Designing an antibody against a TLDc domain protein

A tyrosine just past a serine–proline turn is the landmark of this site on a TLDc domain-containing protein from Enterobacterales. Aromatic and acidic residues lie nearby, spread over strands and loops. The binder is an antibody Fv, and each round tries replacements on the reference, the best design so far. All structures and outcomes here are computed, and none has been checked by experiment.

Target: MQLLSLRTIDGDTLYLKFRNVITEAFLDTPTKSYDFFGDVVLSQCINGSLIFALEYGSPYIKGCLVTGWENGFKGKNSPEGFCFAERNIPEAVWFGKNNILIIIRNQMDVGTWKGKYIIYDNAKKSGERAYSSDNLPSKDGYMIFALNK

Starting design: VH: DVQLQESGPSLVKPSQTLSLTCSVTGDSITLDVWSWIRKFPGNRLEYMGYVLNKENTYYNPSLKSRISITRDTSKNQYYLDLNSVTTEDTATYYCANLHKGYWGQGTLVTVSA VL: DIVLTQSPATLSVTPGNSVSLSCRASQSVRRFLHWYQQKSHESPRLLIKYANTRDSGIPSRFRGRGRGTRFRLSINSVETEDFGMYFCQQLRQDPYTFGGGTKLEIK

Here is the predicted structure of the unmutated complex.
């Protein structure tokens, strides 16, 4: 699975390539959405998944963890996963039996950032998908992958 | 098409709280940066701050003790509260997504007794 | 804060002629700079994003150039609808800041 950046007449956009199939990279946007122009600051394969992030205004980071690829759904291949939007690059991904966590640390001395960590949890089905905490969750039952820049 | 619309009072008394709402249609406010900007008499623009999610906000240090920006994803709205206003807070207030270049029409708020 | 200095403050031009507007940053903003047009009683309109990319629907007579601390907006063959204020804005560092503007007016 590869992350591609393609320039268009109206700007850049990001795509995922898996075998011969190419689709838009951001899982949470309409297919007619605007360009996400900026710098790729994270692109890493971990545990059979791809995590990527784009900086498109400092310090704005938007990215997704792509965990799978569904074939044949409504005649199209589509990626699976979930997205995040924060001021920092994620530092780790925790793969659990029932959920996946993206761990983002507050390393900046600006704004009203309340905790040491912002944690995205894909088991949250409605409302805000992230929460803040001064402490990490229990590591029991997780495979933990630290992320490089 | 994406539209941003400011709403709230046009007249606020000194020492009160200025409260504005930005209603967004055509895009989701989740997972993106949504800002408040104001334009003073004399055409000076000031970036006030943003909300990214309900716990990741930024406030311009010049306003830090007085400003709060919040959101309600179920209504696709975000909000500005500016406490303890003075006549120096008289300005046209805009909601915006500065990366995508979306701006509301602006609302003039006058602070006077 | 990053200071953006625009010059000239006012630019008088006859329609059909070409102009170039300057924006200088007090420190590098790389390519994180937008250009806006604002007409009287209207909200800002995005023209050029990330220094050199036209926003959707912007005529090709508008062109952005530059990187780092020096940026220019060119308008080839100015049309009557182009008169108004032009601002640069940086997205490199909080707080985001705006230039003081250049007024483009009919000669």
């Amino acid at each position: 699975m590869q992350l591609l950046s393609l320039r268009t007449i109206d700007g850049d956009t990001l795509y995922l390539k898996f075998r011969n199939v190419i689709t838009e990279a951001f899982l949470d946007t309409p297919t007619k959405s605007y360009d996400f122009f900026g710098d790729v600051v994270l692109s890493q394969c971990i545990n059979g998944s791809l995590i990527f992030a784009l900086e498109y205004g400092s310090p704005y980071i938007k990215g997704c963890l792509v965990t799978g690829w569904e074939n044949g759904f409504k005649g199209k291949n589509s990626p699976e996963g979930f997205c995040f939007a924060e001021r920092n690059i994620p530092e780790a991904v925790w793969f659990g039996k029932n959920n996946i966590l993206i761990i983002i640390r507050n390393q900046m001395d600006v704004g009203t950032w309340k905790g040491k960590y912002i944690i995205y949890d894909n088991a949250k089905k409605s409302g805000e998908r992230a929460y803040s905490s001064d402490n990490l969750p229990s590591k029991d039952g997780y495979m933990i992958f630290a992320l490089n820049k | 098409d994406v539209q941003l619309q400011e709403s709230g009072p046009s007249l606020v008394k000194p020492s009160q709280t200025l409260s504005l709402t930005c209603s967004v249609t055509g895009d989701s406010i989740t997972l993106d940066v949504w800002s408040w900007i104001r334009k003073f008499p004399g055409n000076r623009l000031e970036y006030m701050g943003y909300v990214l999610n309900k716990e990741n906000t930024y406030y311009n240090p010049s306003l830090k003790s007085r400003i709060s920006i919040t959101r309600d994803t179920s209504k696709n709205q975000y909000y500005l509260d500016l406490n303890s206003v003075t006549t120096e807070d008289t300005a046209t207030y805009y909601c915006a997504n500065l990366h995508k270049g979306y701006w509301g029409q602006g609302t003039l708020v006058t602070v006077s007794a | 804060d990053i200071v953006l200095t625009q010059s000239p403050a006012t630019l008088s031009v006859t329609p059909g002629n070409s102009v170039s507007l300057s924006c200088r940053a007090s420190q590098s903003v790389r390519r994180f700079l937008h250009w806006y047009q604002q007409k009287s009683h209207e909200s800002p309109r995005l023209l050029i994003k990330y220094a050199n990319t036209r926003d959707s629907g912007i005529p090709s007579r508008f062109r952005g150039r530059g990187r780092g601390t020096r940026f220019r907006l060119s308008i080839n063959s100015v049309e009557t609808e182009d008169f108004g204020m032009y601002f640069c804005q940086q997205l490199r560092q909080d707080p985001y800041t705006f230039g003081g503007g250049t007024k483009l007016e009919i000669k």

Numbering runs sequentially along each chain rather than following an antibody scheme. The prefixes H: and L: mark the binder's heavy and light chains, and residues without a prefix belong to the target.

In the starting model, the landmark Tyr60 is surrounded by H:Val33, H:Tyr50, H:His99 and L:Tyr96. The heavy chain's second loop, CDR-H2, lies over Ala85 and Glu86, while the light chain covers Phe37 and Tyr56 and forms salt bridges to Asp35, Asp39 and Arg87.

1. The pair H:p.Asp32Tyr and H:p.Asn53Leu is predicted to be tolerated, and the reference stays. In CDR-H1, H:Asp32 hydrogen-bonds to Tyr56, whereas the tyrosine only grazes Thr29 and Lys62. In CDR-H2, leucine trades the asparagine's hydrogen bond to Glu86 for packing against Trp113. New contacts elsewhere, including a salt bridge from L:Arg92 to Glu55, may offset the lost bonds.

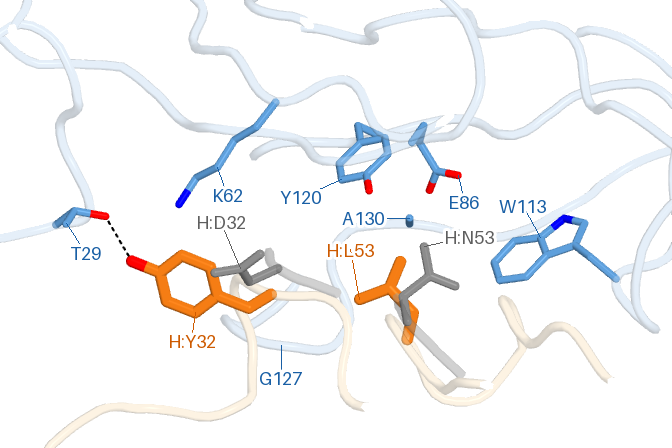
H:p.Asn53Leu and H:p.Asp32Tyr near Thr29, Lys62, Glu86 and Trp113, with old side chains gray, new ones orange and target residues blue. These views use one predicted model apiece and draw its polar contacts as dashes; a bond that most other predictions lack is treated as absent in the text.

2. With H:p.Tyr50Trp and L:p.Asp94Trp, the predicted effect is negative. Both original residues engage Arg87: H:Tyr50 of CDR-H2 hydrogen-bonds to it while resting on Tyr60, and L:Asp94 of CDR-L3 forms a salt bridge. Tryptophan is bulkier and offers neither the hydroxyl nor the charge, so the arginine plausibly loses its partners. The variant has no reliable pose in which to check this.

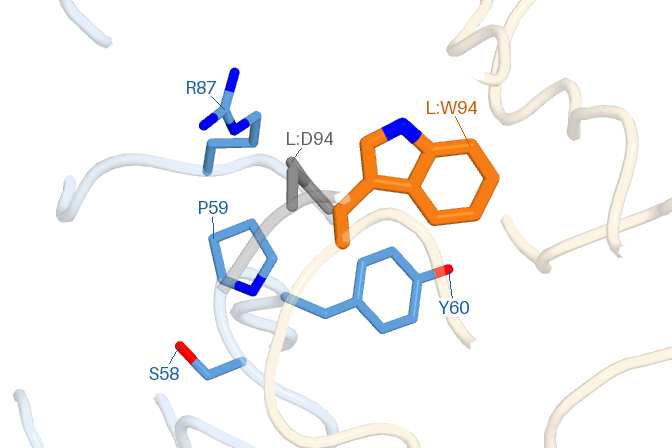
L:p.Asp94Trp beside Ser58, Pro59, Tyr60 and Arg87.

3. Combining H:p.Tyr50Glu with L:p.Arg30Asp gives a large predicted loss. The model cannot place this binder with confidence, so only the old contacts offer clues. Glutamate might still pair with Arg87, but it lacks the ring that lies against Tyr60. In CDR-L1, L:Arg30 forms a salt bridge with Asp39, and an aspartate there would probably turn attraction into repulsion.

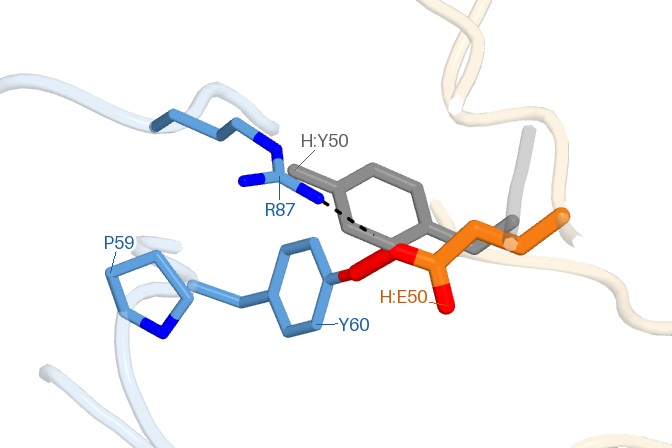
H:p.Tyr50Glu with Pro59, Tyr60 and Arg87.

4. Together, H:p.Leu52Lys and L:p.Tyr96Leu are predicted to be damaging, and no dependable pose emerges. H:Leu52 in CDR-H2 packs against Ala85 and Glu86, a spot that may suit compact hydrocarbon better than a long, charged chain. L:Tyr96 in CDR-L3 touches Tyr60 and hydrogen-bonds to the Ser58 backbone, a bond that a leucine side chain cannot make. Either replacement could be responsible.

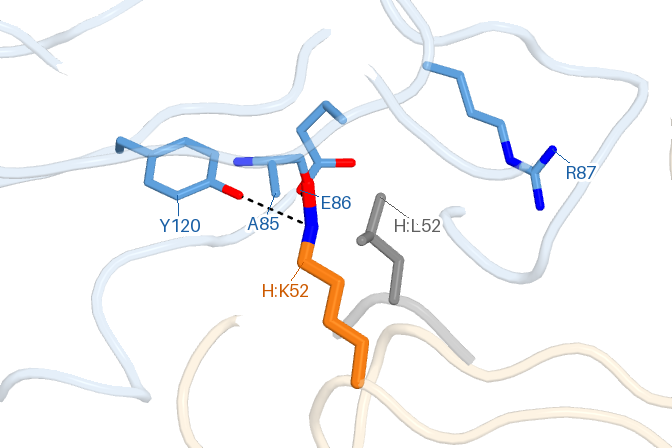
H:p.Leu52Lys near Ala85, Glu86, Arg87 and Tyr120.

5. For H:p.Leu52Asn with L:p.Gln93Asn, the predicted effect is strongly negative. The pose is again too uncertain to read. Because L:Gln93 in CDR-L3 only brushes Ser58, suspicion falls more on H:Leu52. Asparagine is close to leucine in size but polar, which suggests, as lysine does, that the surface at Ala85 prefers a nonpolar neighbor.

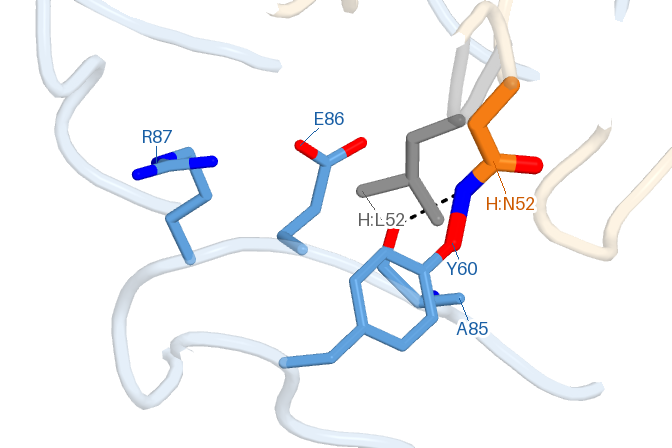
H:p.Leu52Asn among Tyr60, Ala85, Glu86 and Arg87.

6. The replacements H:p.Asn53His and L:p.Gln93Lys bring a predicted gain, and both enter the reference. Histidine keeps the hydrogen bond to Glu86 and adds packing against Ala130, as its flat ring with polar nitrogens allows. The framework residue H:Arg71 also gains a bond to the Gly127 backbone. L:Lys93 stays as marginal to Ser58 as the glutamine, so the histidine is the likelier contributor, though it is not tested alone.

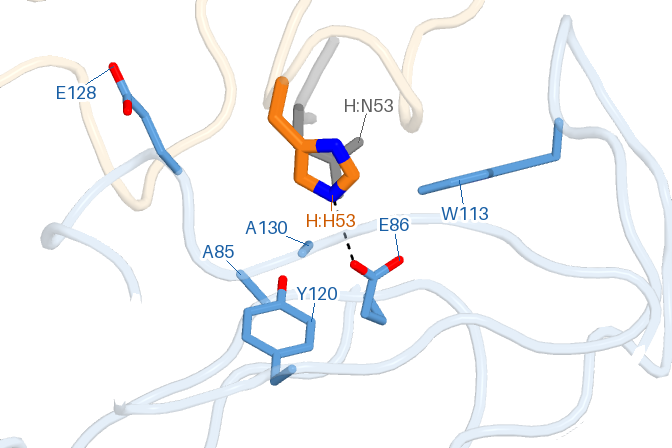
H:p.Asn53His with Ala85, Glu86, Trp113 and Ala130.

7. Pairing H:p.Asp32Gln with H:p.Glu55Asp is predicted to be advantageous, and both are carried forward. H:Asp32 by now only skims Phe36 and Tyr56, and glutamine is similarly loose near Tyr34 and Tyr60. In CDR-H2, H:Glu55 already touches and hydrogen-bonds to Ser132. Aspartate keeps those contacts and adds a bond to the serine's backbone, perhaps because the shorter chain positions its carboxylate better. Elsewhere, H:Leu31 moves its backbone hydrogen bond from Lys62 to Tyr60, and H:Tyr50 shifts its packing from Tyr60 to Pro59.

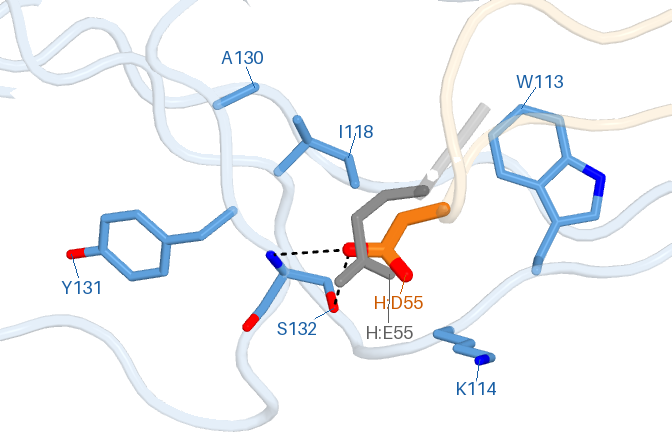
H:p.Glu55Asp near Lys114, Ile118, Tyr131 and Ser132.

8. Making H:p.Thr57Ser and L:p.Thr53Ser leaves the prediction about level, so neither is kept. Each removes a methyl group and retains a hydroxyl. In CDR-H2, H:Ser57 sits lightly by Gly111 and Thr112, much as the threonine does. In CDR-L2, L:Ser53 gives up packing on Asp10 but still meets Phe37. Neither methyl appears to matter much.

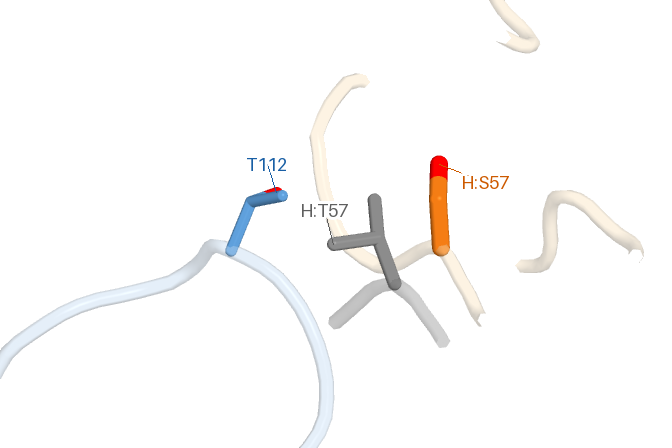
H:p.Thr57Ser beside Thr112.

9. The predicted effect of H:p.Leu52Ile with L:p.Arg31Lys is positive, and this design becomes the reference. Leucine packs on Ala85, while isoleucine, still nonpolar, only grazes Ala85 and Pro59. In CDR-L1, lysine preserves the arginine's salt bridge to Asp39 and its bond to the Phe37 backbone, but drops the one to Gly38. Packing by H:Asn56 on Trp113 and by L:Thr53 on Asp10 also disappears. These contacts do not explain the improvement.

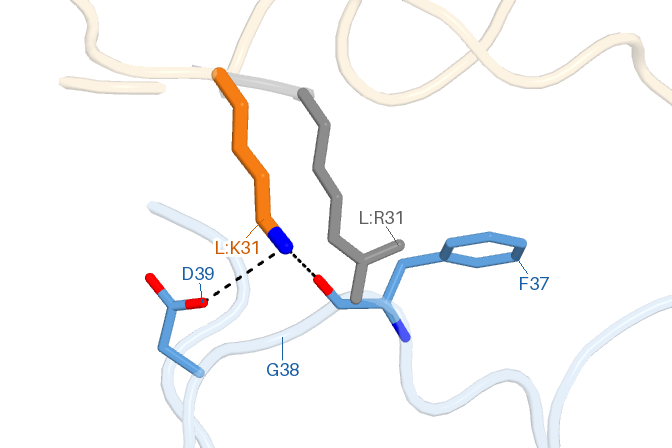
L:p.Arg31Lys facing Phe37, Gly38 and Asp39.

10. A large predicted loss follows H:p.Asp55Asn and L:p.Arg92Leu. H:Asp55 lies against Lys114 and bonds to both the side chain and backbone of Ser132. Asparagine, similar in shape but uncharged, instead meets Thr112 and Trp113. The binder shifts, and H:His53 leaves Ile118 and Ala130. In CDR-L3, arginine and leucine both make only faint contact around Ser58. The missing carboxylate is a plausible cause, although removing a positive charge near the target's Glu55 may also count.

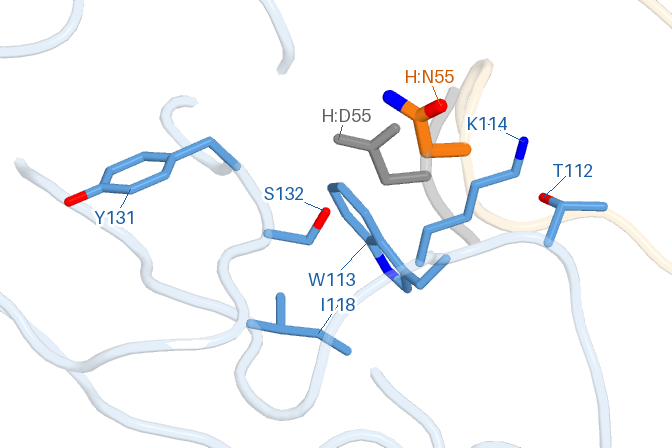
H:p.Asp55Asn with Thr112, Trp113, Lys114 and Ser132.

11. Introducing H:p.Asp55Gln with L:p.Leu91Tyr is predicted to be severely damaging. Glutamine abandons Ser132 and Lys114 and merely skims Gly111 and Thr112. The pose moves, again pulling H:His53 off Ile118 and Ala130. In CDR-L3, L:Tyr91 keeps the leucine's backbone-to-backbone bond with Ser58 and adds packing on Gly57. The resemblance to the previous round points toward H:Asp55, without ruling out an effect of the larger ring.

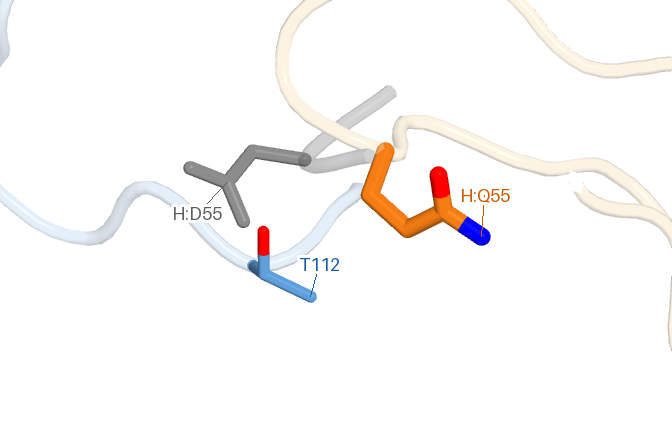
H:p.Asp55Gln near Thr112, with the old binder laid onto the new pose.

12. The pair L:p.Thr53Ile and L:p.Asp94Glu yields a predicted loss. Isoleucine gives up the threonine's packing on Phe37 and only brushes Asp10 and Gly11. Since serine keeps that packing, a small hydroxyl-bearing residue may fit best. L:Asp94 no longer has its starting salt bridge to Arg87, and the longer glutamate approaches the arginine without restoring it. H:His53 also loses Ala130.

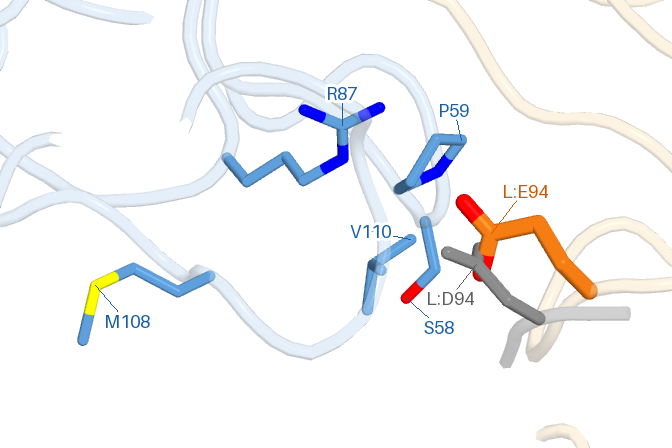
L:p.Asp94Glu near Ser58, Pro59, Arg87 and Val110.

13. With H:p.His53Phe and L:p.Tyr96Leu, the predicted effect is sharply negative. Phenylalanine cannot hydrogen-bond to Glu86, and it packs on Tyr60, Ala85 and Glu86, away from Ile118 and Ala130. L:Leu96 loses the tyrosine's bond to the Ser58 backbone and its packing on Pro59. The binder shifts, and H:Asp55 lets go of Ser132. Losing the Glu86 bond is tolerated in round 1, so the different ring placement or the missing L:Tyr96 may matter more.

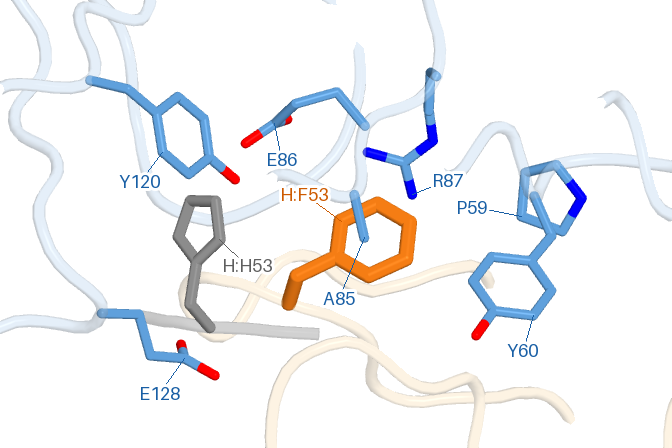
H:p.His53Phe among Tyr60, Ala85, Glu86 and Tyr120.

14. The neighboring replacements H:p.Asp55Glu and H:p.Asn56Asp produce a large predicted loss. Glutamate releases Ser132 and only grazes Thr112. H:Asp56 exchanges the asparagine's hydrogen bond to Glu86 for a salt bridge with Arg87 and contacts with Gly111 and Thr112. The pose shifts, and H:His53 once more loses Ile118 and Ala130. H:Glu55 does reach Ser132 in an earlier reference, so length alone is an incomplete explanation. Repulsion between H:Asp56 and Glu86 may help displace the loop.

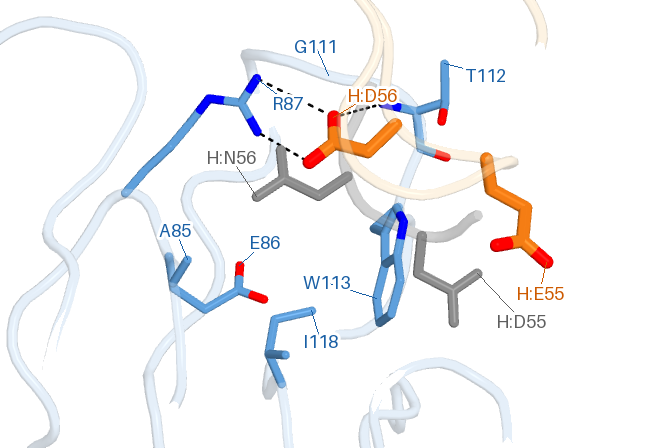
H:p.Asn56Asp and H:p.Asp55Glu near Glu86, Arg87, Gly111 and Thr112.

15. The combination of H:p.Thr30Asp and L:p.Lys31His is predicted to be tolerated, leaving the reference unchanged. In CDR-H1, aspartate turns the threonine's faint touch on Gly127 into a hydrogen bond to its backbone. Histidine replaces the lysine's salt bridge to Asp39 with a hydrogen bond and loses the Phe37 backbone. Some packing on Asp28 and Pro59 also goes, so gains and losses may cancel.

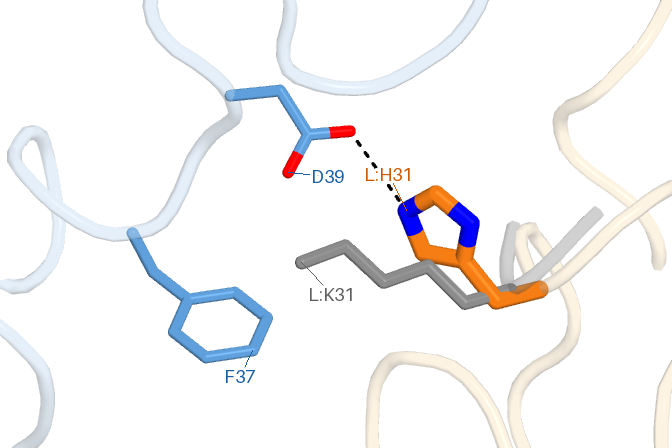
L:p.Lys31His beside Phe37 and Asp39.

The best design is the one from round 9, carrying H:p.Asp32Gln, H:p.Leu52Ile, H:p.Asn53His, H:p.Glu55Asp, L:p.Arg31Lys and L:p.Gln93Lys. It represents a large predicted gain over the start, with moderate confidence in the modelled interface.

Final design: VH: DVQLQESGPSLVKPSQTLSLTCSVTGDSITLQVWSWIRKFPGNRLEYMGYVIHKDNTYYNPSLKSRISITRDTSKNQYYLDLNSVTTEDTATYYCANLHKGYWGQGTLVTVSA VL: DIVLTQSPATLSVTPGNSVSLSCRASQSVRKFLHWYQQKSHESPRLLIKYANTRDSGIPSRFRGRGRGTRFRLSINSVETEDFGMYFCQQLRKDPYTFGGGTKLEIK

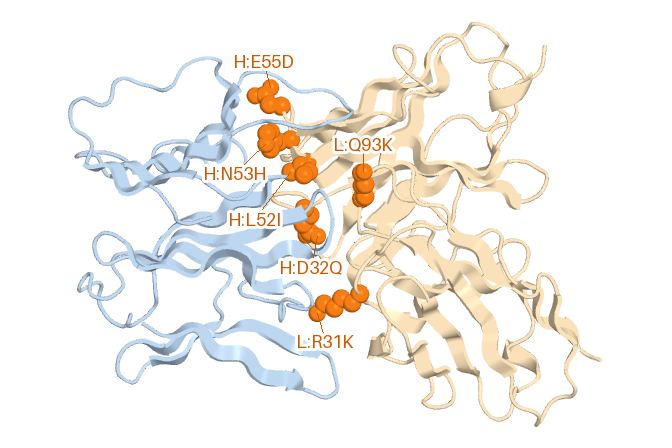
The whole final complex, with the target pale blue, the binder pale orange and side chains that differ from the start as orange spheres.

Because every replacement comes paired with another, preferences at single positions remain inferences. At the center, the predictions favor aromatic cover for the stretch from Tyr56 to Tyr60. H:His99 and L:Phe32 pack there, as do H:Tyr50 and L:Tyr96, which also hydrogen-bond to Arg87 and the Ser58 backbone respectively. H:Leu31 supplies nonpolar contact with Cys83, Phe84 and Ala85.

In CDR-H2, they favor an aliphatic residue at H:52, a histidine at H:53 that bonds to Glu86 while reaching Ile118 and Ala130, a short acid at H:55 for Ser132, and a neutral hydrogen-bond donor at H:56. On the light chain, they favor positive charges at L:30 and L:49 facing Asp39, Glu55 and Asp35, a donor such as lysine at L:31, and threonine or serine at L:53 against Phe37.

The predictions argue against polar residues at H:52, neutral amides at H:55, acids at H:56 or L:30, and giving up the tyrosines at H:50 and L:96. They also suggest caution with new contacts that come at the price of pulling CDR-H2 away from Ala130 and Ser132.